Interviewer: A tryptophan sits in a loop of the binding site on our target, a thioredoxin domain-containing protein from Pseudomonadota. The binder is a 71-residue minibinder.

Target sequence: MQFGSLHQTAPNLRVQNWIDANGTPLDTPLKLSDLGEGYKIIYNFQHWCPGCHSRGFPTLRILHNALKDKGFGFAVIQTVFEDEDVNTFDKLRVNQEEYGLKIPFGHDVRLEGEDYPTFMQDYRTAGTPWFTVIDPDGKVVFADFRLDAKRFIEALGAEDVKLETA

Starting binder: MLEELIDFLDDIYYPIEKEFQFYFFEQYFEKGITIRNNPELKALYKAFKEIMNKLDKILKILKKLKEKEEQ

This is the structural model for those sequences.
Amino acid sequence: MQFGSLHQTAPNLRVQNWIDANGTPLDTPLKLSDLGEGYKIIYNFQHWCPGCHSRGFPTLRILHNALKDKGFGFAVIQTVFEDEDVNTFDKLRVNQEEYGLKIPFGHDVRLEGEDYPTFMQDYRTAGTPWFTVIDPDGKVVFADFRLDAKRFIEALGAEDVKLETA
Amino acid sequence: MLEELIDFLDDIYYPIEKEFQFYFFEQYFEKGITIRNNPELKALYKAFKEIMNKLDKILKILKKLKEKEEQ
């Protein structure tokens, strides 16, 4: 079984509650198109999750610093599949501020009649931390709980035309 | 040397995290069984979390020591 919908068309987002890059709640749910027309990196975390803080967010910061001015869109989603009392909506801004990430943060819970947060179900993710990369054609080209930022940036260098035009 | 120990622990950490995470969520995608609706799976996930948290804490301490050594 393949996790992360790798090589498939990225599902639409169904995450209902978001804050924008400045911590202001969004009036309407974020769509993939709101992240631009280039590559998109979506990071999943839970506030309780130590690996999210020790590895996931540091990795995302490196990617964001290197790629934000190269046409990449970024979003963070708290995929609350357990410990709902800890992984609360207010933790979006807490982590956005802590890690200096001026990008949208979403709060994803299971919907009525469903088992897990919408992103986990639709993108078939396996817990947190988790990285999804979507290319300009809307295909998932990376899906794993570990992303080597240096190797990823180097691999994108082999596709310089897309990075340079973004 | 601290870097070798960090690499060794990370080499253990990653396969364990990957195999257990995939196992837990394969139960959902293949069988509809979740860490919410199955007490045995919930208990196993709790034990997994405790192990990974301790490994993460050890790695965090070692990385701080490596940073001090490099000053």

What kind of evidence do we have?

Designer: Every structure and binding outcome here is computed, not measured. Each trial compares one replacement with the parent sequence, the best design so far.

Interviewer: The binder's first helix sets Phe25 against target Phe3, Phe81, Tyr116, Met120, Ala126 and Gly127. Does F25M preserve, improve or reduce binding?

Designer: Predicted binding is preserved, and the parent sequence stays. Methionine misses Phe81 and Gly127, but seems flexible enough to fill most of this hydrophobic pocket.

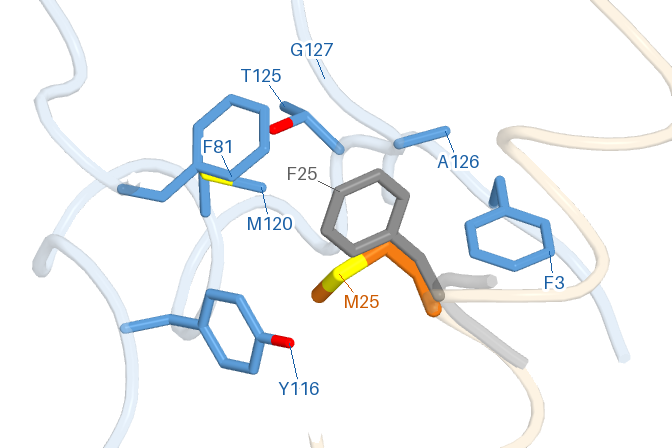
F25M near target Phe3, Tyr116 and Met120, with the old side chain gray, the new one orange and target residues blue. Each close-up shows one of several predicted models, with close polar atoms joined by dashes; the discussion ignores those that don't recur across predictions.

Interviewer: Thr34, in the binder's loop, rests on target Asp115 and Tyr116. Is T34Y worth synthesizing for tighter binding?

Designer: No, it is predicted to bind worse. Tyrosine keeps both partners, but binder Tyr28 loses target Gln121, perhaps displaced by the added bulk.

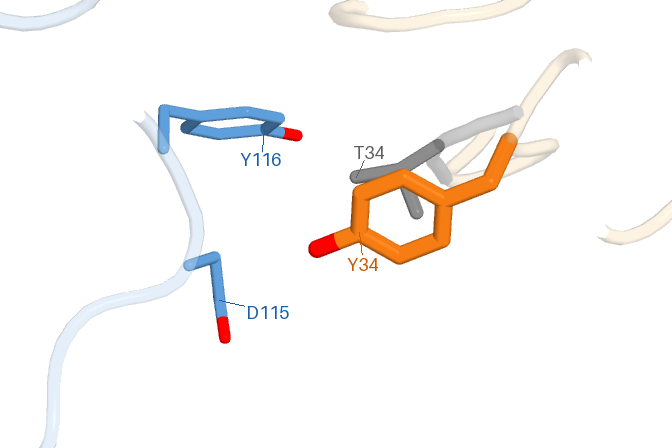
T34Y beside target Asp115 and Tyr116.

Interviewer: Binder Phe29, in the first helix, lies against target Met1, Phe3 and Arg124. Would F29E mature affinity?

Designer: No, predicted affinity erodes sharply, and no reliable complex emerges. A charge probably cannot replace the ring's hydrophobic packing, even near an arginine.

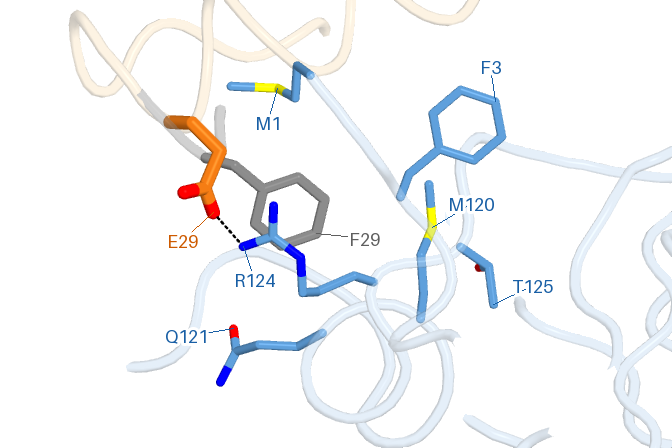
F29E near target Met1, Phe3 and Arg124.

Interviewer: Back in the Phe25 pocket, should F25L bind worse than the parent sequence?

Designer: Yes, far worse in the prediction, with no dependable placement. Since methionine is tolerated, leucine's shorter, branched shape may be the problem.

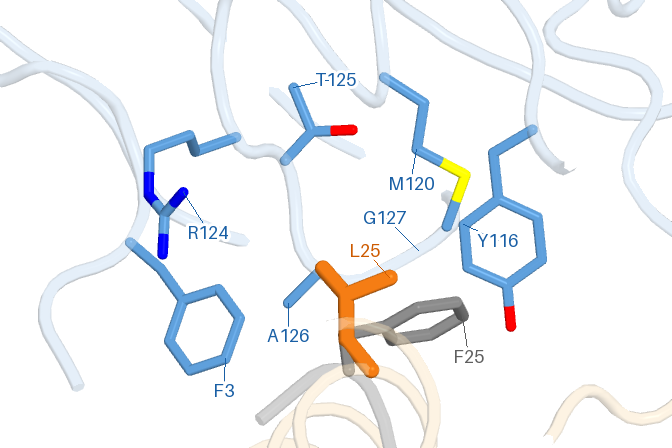
F25L among target Phe3, Tyr116, Met120 and Ala126.

Interviewer: The binder's loop residue Arg36 forms a salt bridge with target Glu84 and lies against the like-charged Arg110. Does the binder attach better after R36W?

Designer: No, it is expected to attach far less well, and its position becomes uncertain. Tryptophan removes the charge repulsion, but likely sacrifices useful polar bonding and fits poorly.

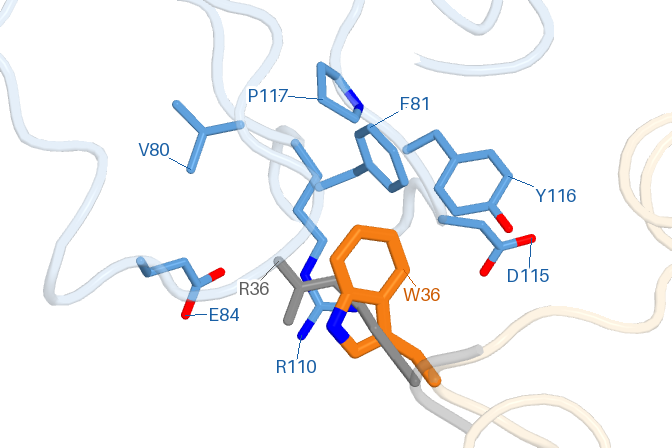
R36W near target Glu84 and Arg110.

Interviewer: Lys49, in the binder's second helix, touches that target tryptophan, Trp48, and pairs with Glu82 and Asp83. Does K49Y bind more tightly?

Designer: No, less tightly, by prediction. Tyrosine contacts target Trp48, Cys49 and Pro50 and hydrogen-bonds to the Thr128 backbone, which apparently cannot repay two lost salt bridges.

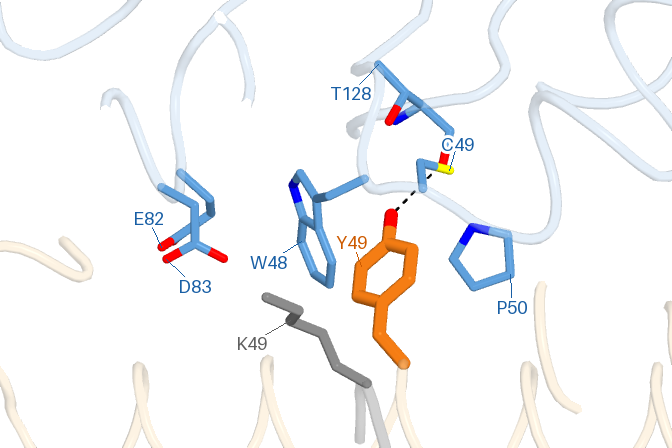
K49Y near target Trp48, Glu82, Asp83 and Thr128.

Interviewer: Tyr28, in the binder's first helix, touches target Asp115, Tyr116 and Gln121, hydrogen-bonding to the last. What does Y28F do to binding?

Designer: Modelled binding is preserved, so we keep the parent sequence. The ring retains all three partners, suggesting the hydroxyl is dispensable.

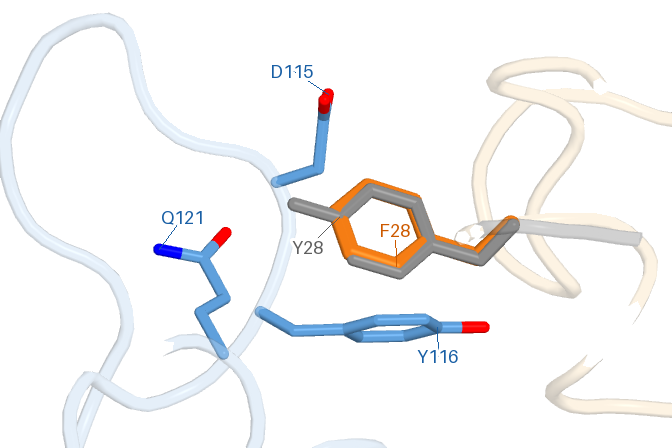
Y28F beside target Asp115, Tyr116 and Gln121.

Interviewer: Asn53, in the binder's second helix, leans on target Pro50. Is N53T worth making?

Designer: Likely yes: predicted binding improves, and it enters the parent sequence. Threonine touches the same proline, so the contacts do not explain the gain.

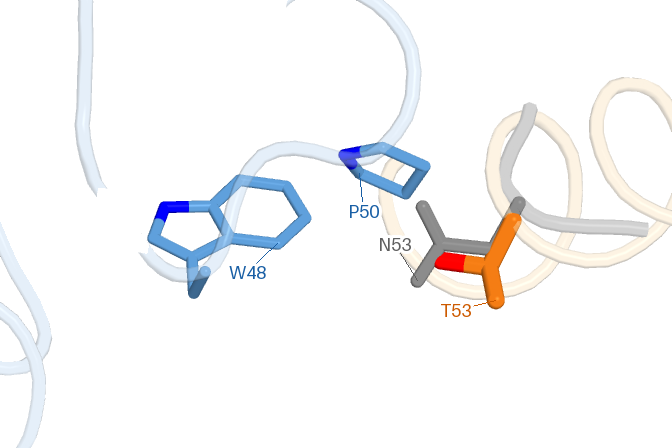
N53T near target Trp48 and Pro50.

Interviewer: Binder Tyr28 still lies against target Asp115, Tyr116 and Gln121. Is Y28K affinity-maturing?

Designer: No, computed affinity falls steeply. Lysine forms a salt bridge with Asp115 and keeps a hydrogen bond to Gln121. Given that phenylalanine is tolerated, the ring's packing seems to matter more than either bond.

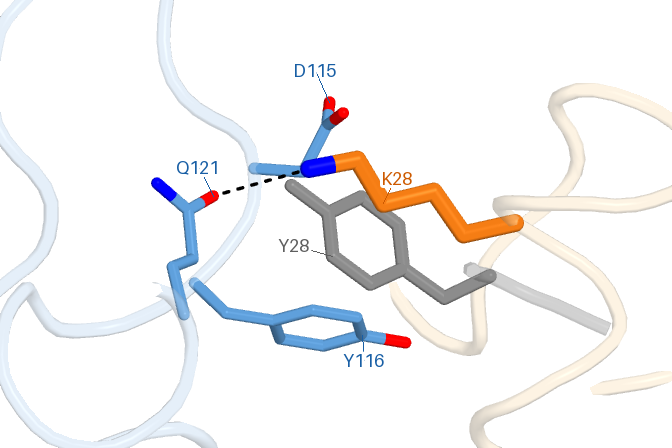
Y28K beside target Asp115, Tyr116 and Gln121.

Interviewer: Binder Lys49 still pairs with target Glu82 and Asp83. With Thr53 present, should K49Y bind worse than the parent sequence?

Designer: Yes, predicted binding is far worse. Tyrosine again reaches the target's Thr128 backbone, but the binder shifts and its Gln21 loses its own bond there. The lysine's salt bridges may hold the binder in register.

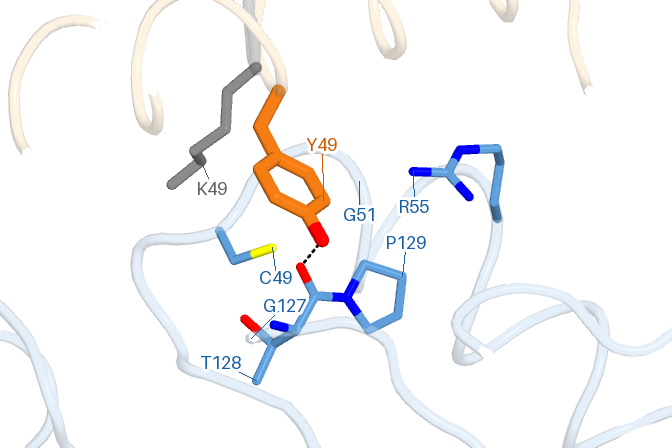
K49Y near target Cys49 and Thr128, with the old binder laid onto the new pose.

Interviewer: Asn37, in the binder's loop, has no consistent target contact. Does N37K make the binder attach better?

Designer: Yes, it attaches better in the prediction, and is carried forward. Lysine only grazes target Asp115, but a positive charge near that acid plausibly helps.

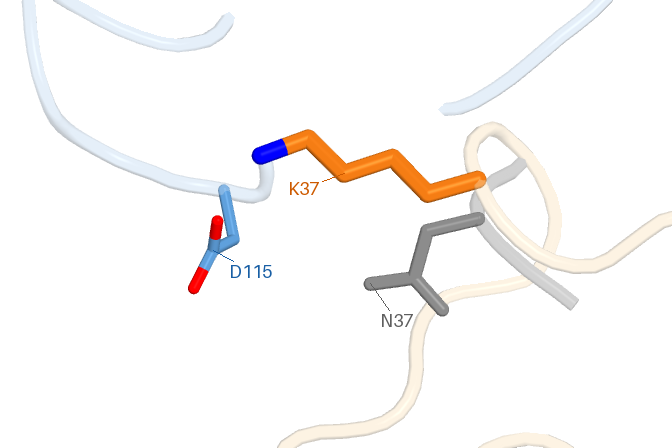
N37K near target Asp115.

Interviewer: Binder Thr34 still rests on target Asp115 and Tyr116. Does T34I bind more tightly?

Designer: No, it is modelled to bind less tightly. As with tyrosine, both contacts remain while binder Tyr28 loses its packing against target Gln121. This spot may prefer something small and polar.

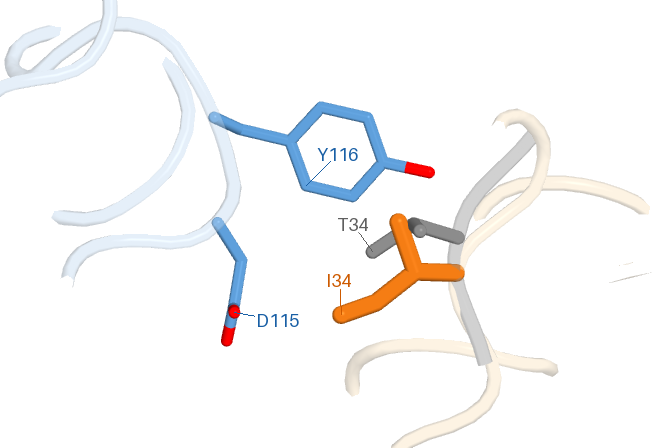
T34I beside target Asp115 and Tyr116.

Interviewer: Tyr13, in the binder's first helix, now hydrogen-bonds to the backbone of target Gly51. How does binding respond to Y13G?

Designer: Predicted binding is greatly reduced. Glycine makes no lasting contact, and binder Gln21 loses its bond to target Thr128. Glycine may also loosen the helix.

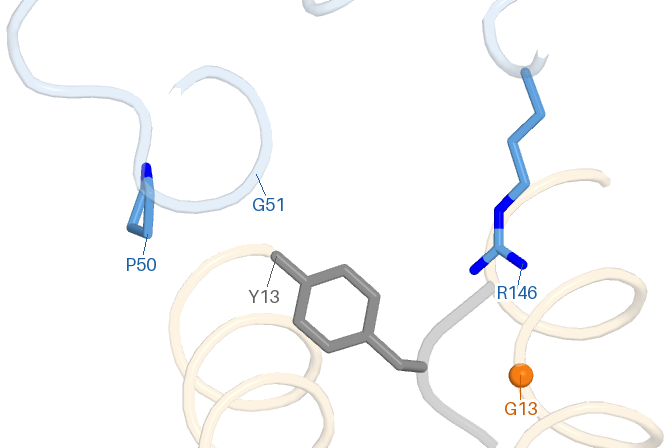
Y13G near target Pro50, Gly51 and Arg146.

Interviewer: Next door, binder Tyr14 lies against target Arg146. Is Y14D worth synthesizing?

Designer: Likely yes, since predicted binding improves, and it joins the parent sequence. Aspartate forms salt bridges with target Arg55 and Arg146, although binder Asp10 loses Arg146. An acid seems well suited between two arginines.

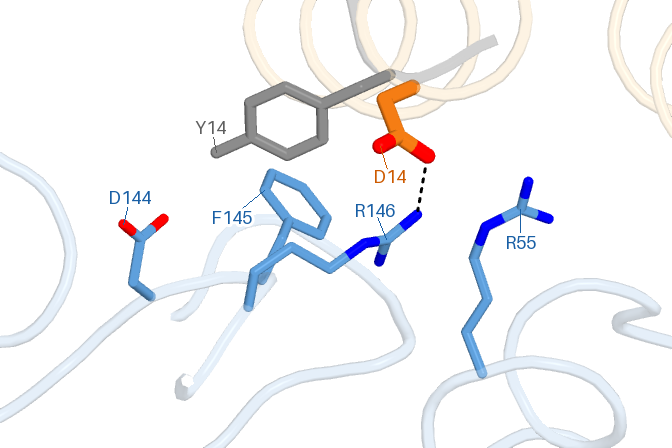
Y14D near target Arg55 and Arg146.

Interviewer: Glu26, in the binder's first helix, just brushes target Phe3. Would E26R mature affinity?

Designer: No, computed affinity stays flat, and we leave it out. Arginine only skims target Met1 and Phe3, so charge probably matters little here.

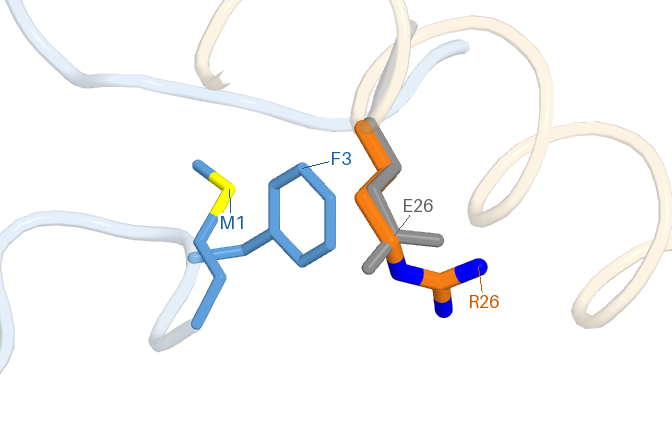
E26R near target Met1 and Phe3.

Interviewer: One helical turn earlier, binder Phe22 touches target Phe3, Ala126 and Phe145. Should F22A bind worse?

Designer: No, about the same by prediction, so the parent sequence stands. Alanine keeps only Phe3, suggesting the ring contributes less than its contacts imply.

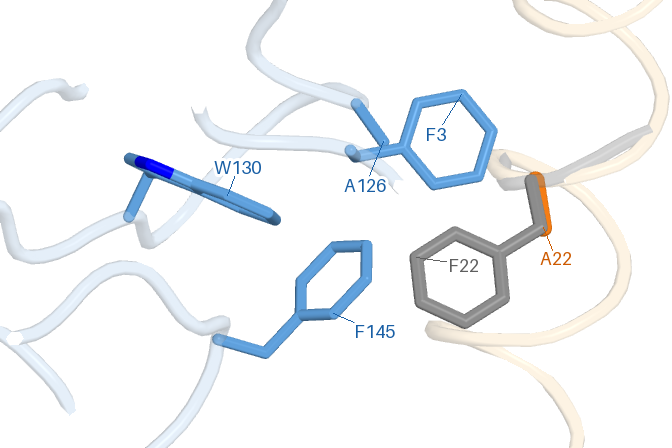
F22A near target Phe3, Ala126 and Phe145.

Interviewer: Binder Phe25 still fills its pocket. Does F25M make the current parent sequence attach better?

Designer: No, it is expected to attach about as before, and is not adopted. Methionine again retains target Phe3, Tyr116, Met120 and Ala126, apparently enough.

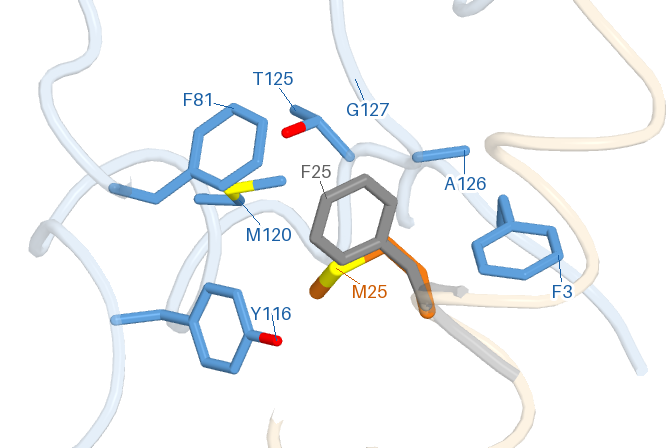
F25M among target Phe3, Tyr116, Met120 and Ala126.

Interviewer: Asp10, in the binder's first helix, now pairs with target Arg55. Does D10Y bind more tightly?

Designer: No, just as tightly in the prediction, so Asp10 stays. Tyrosine finds no stable partner and binder Asp14 loses Arg55, but binder Glu17 picks it up, perhaps compensating.

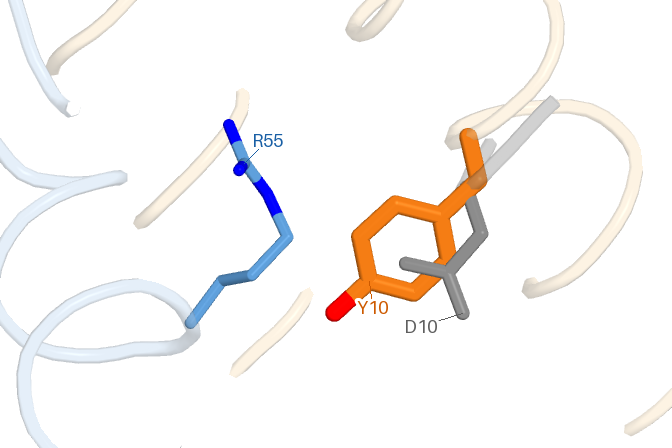
D10Y near target Arg55.

Interviewer: Which design is best overall?

Designer: The one carrying N53T, N37K and Y14D, predicted to bind far better than the start. In its confidently modelled complex, Lys37 forms a salt bridge with target Asp115.

Final binder: MLEELIDFLDDIYDPIEKEFQFYFFEQYFEKGITIRKNPELKALYKAFKEIMTKLDKILKILKKLKEKEEQ

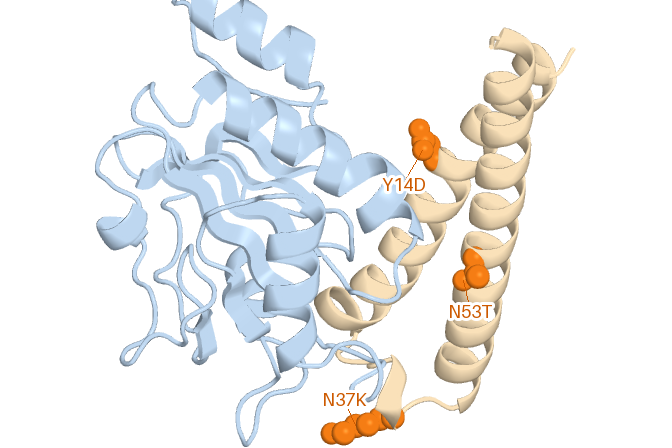
The final complex, with the target pale blue, the binder pale orange and side chains that differ from the start as orange spheres.

Interviewer: What does this target want from a binder?

Designer: The predictions favor a hydrophobic center: phenylalanine or methionine at binder position 25, a ring at 28 against target Tyr116, and Phe29 against target Met1 and Phe3. Around it, they favor Tyr13 by target Gly51, aspartate at 14 between the target's arginines, and Arg36, Lys37 and Lys49 facing its acidic loops. Threonine suits 34 and 53, while 10, 22 and 26 tolerate the replacements tried.

They argue against leucine at 25, lysine at 28, glutamate at 29, glycine at 13, larger hydrophobic side chains at 34, and aromatic rings in place of the positive charges at 36 and 49.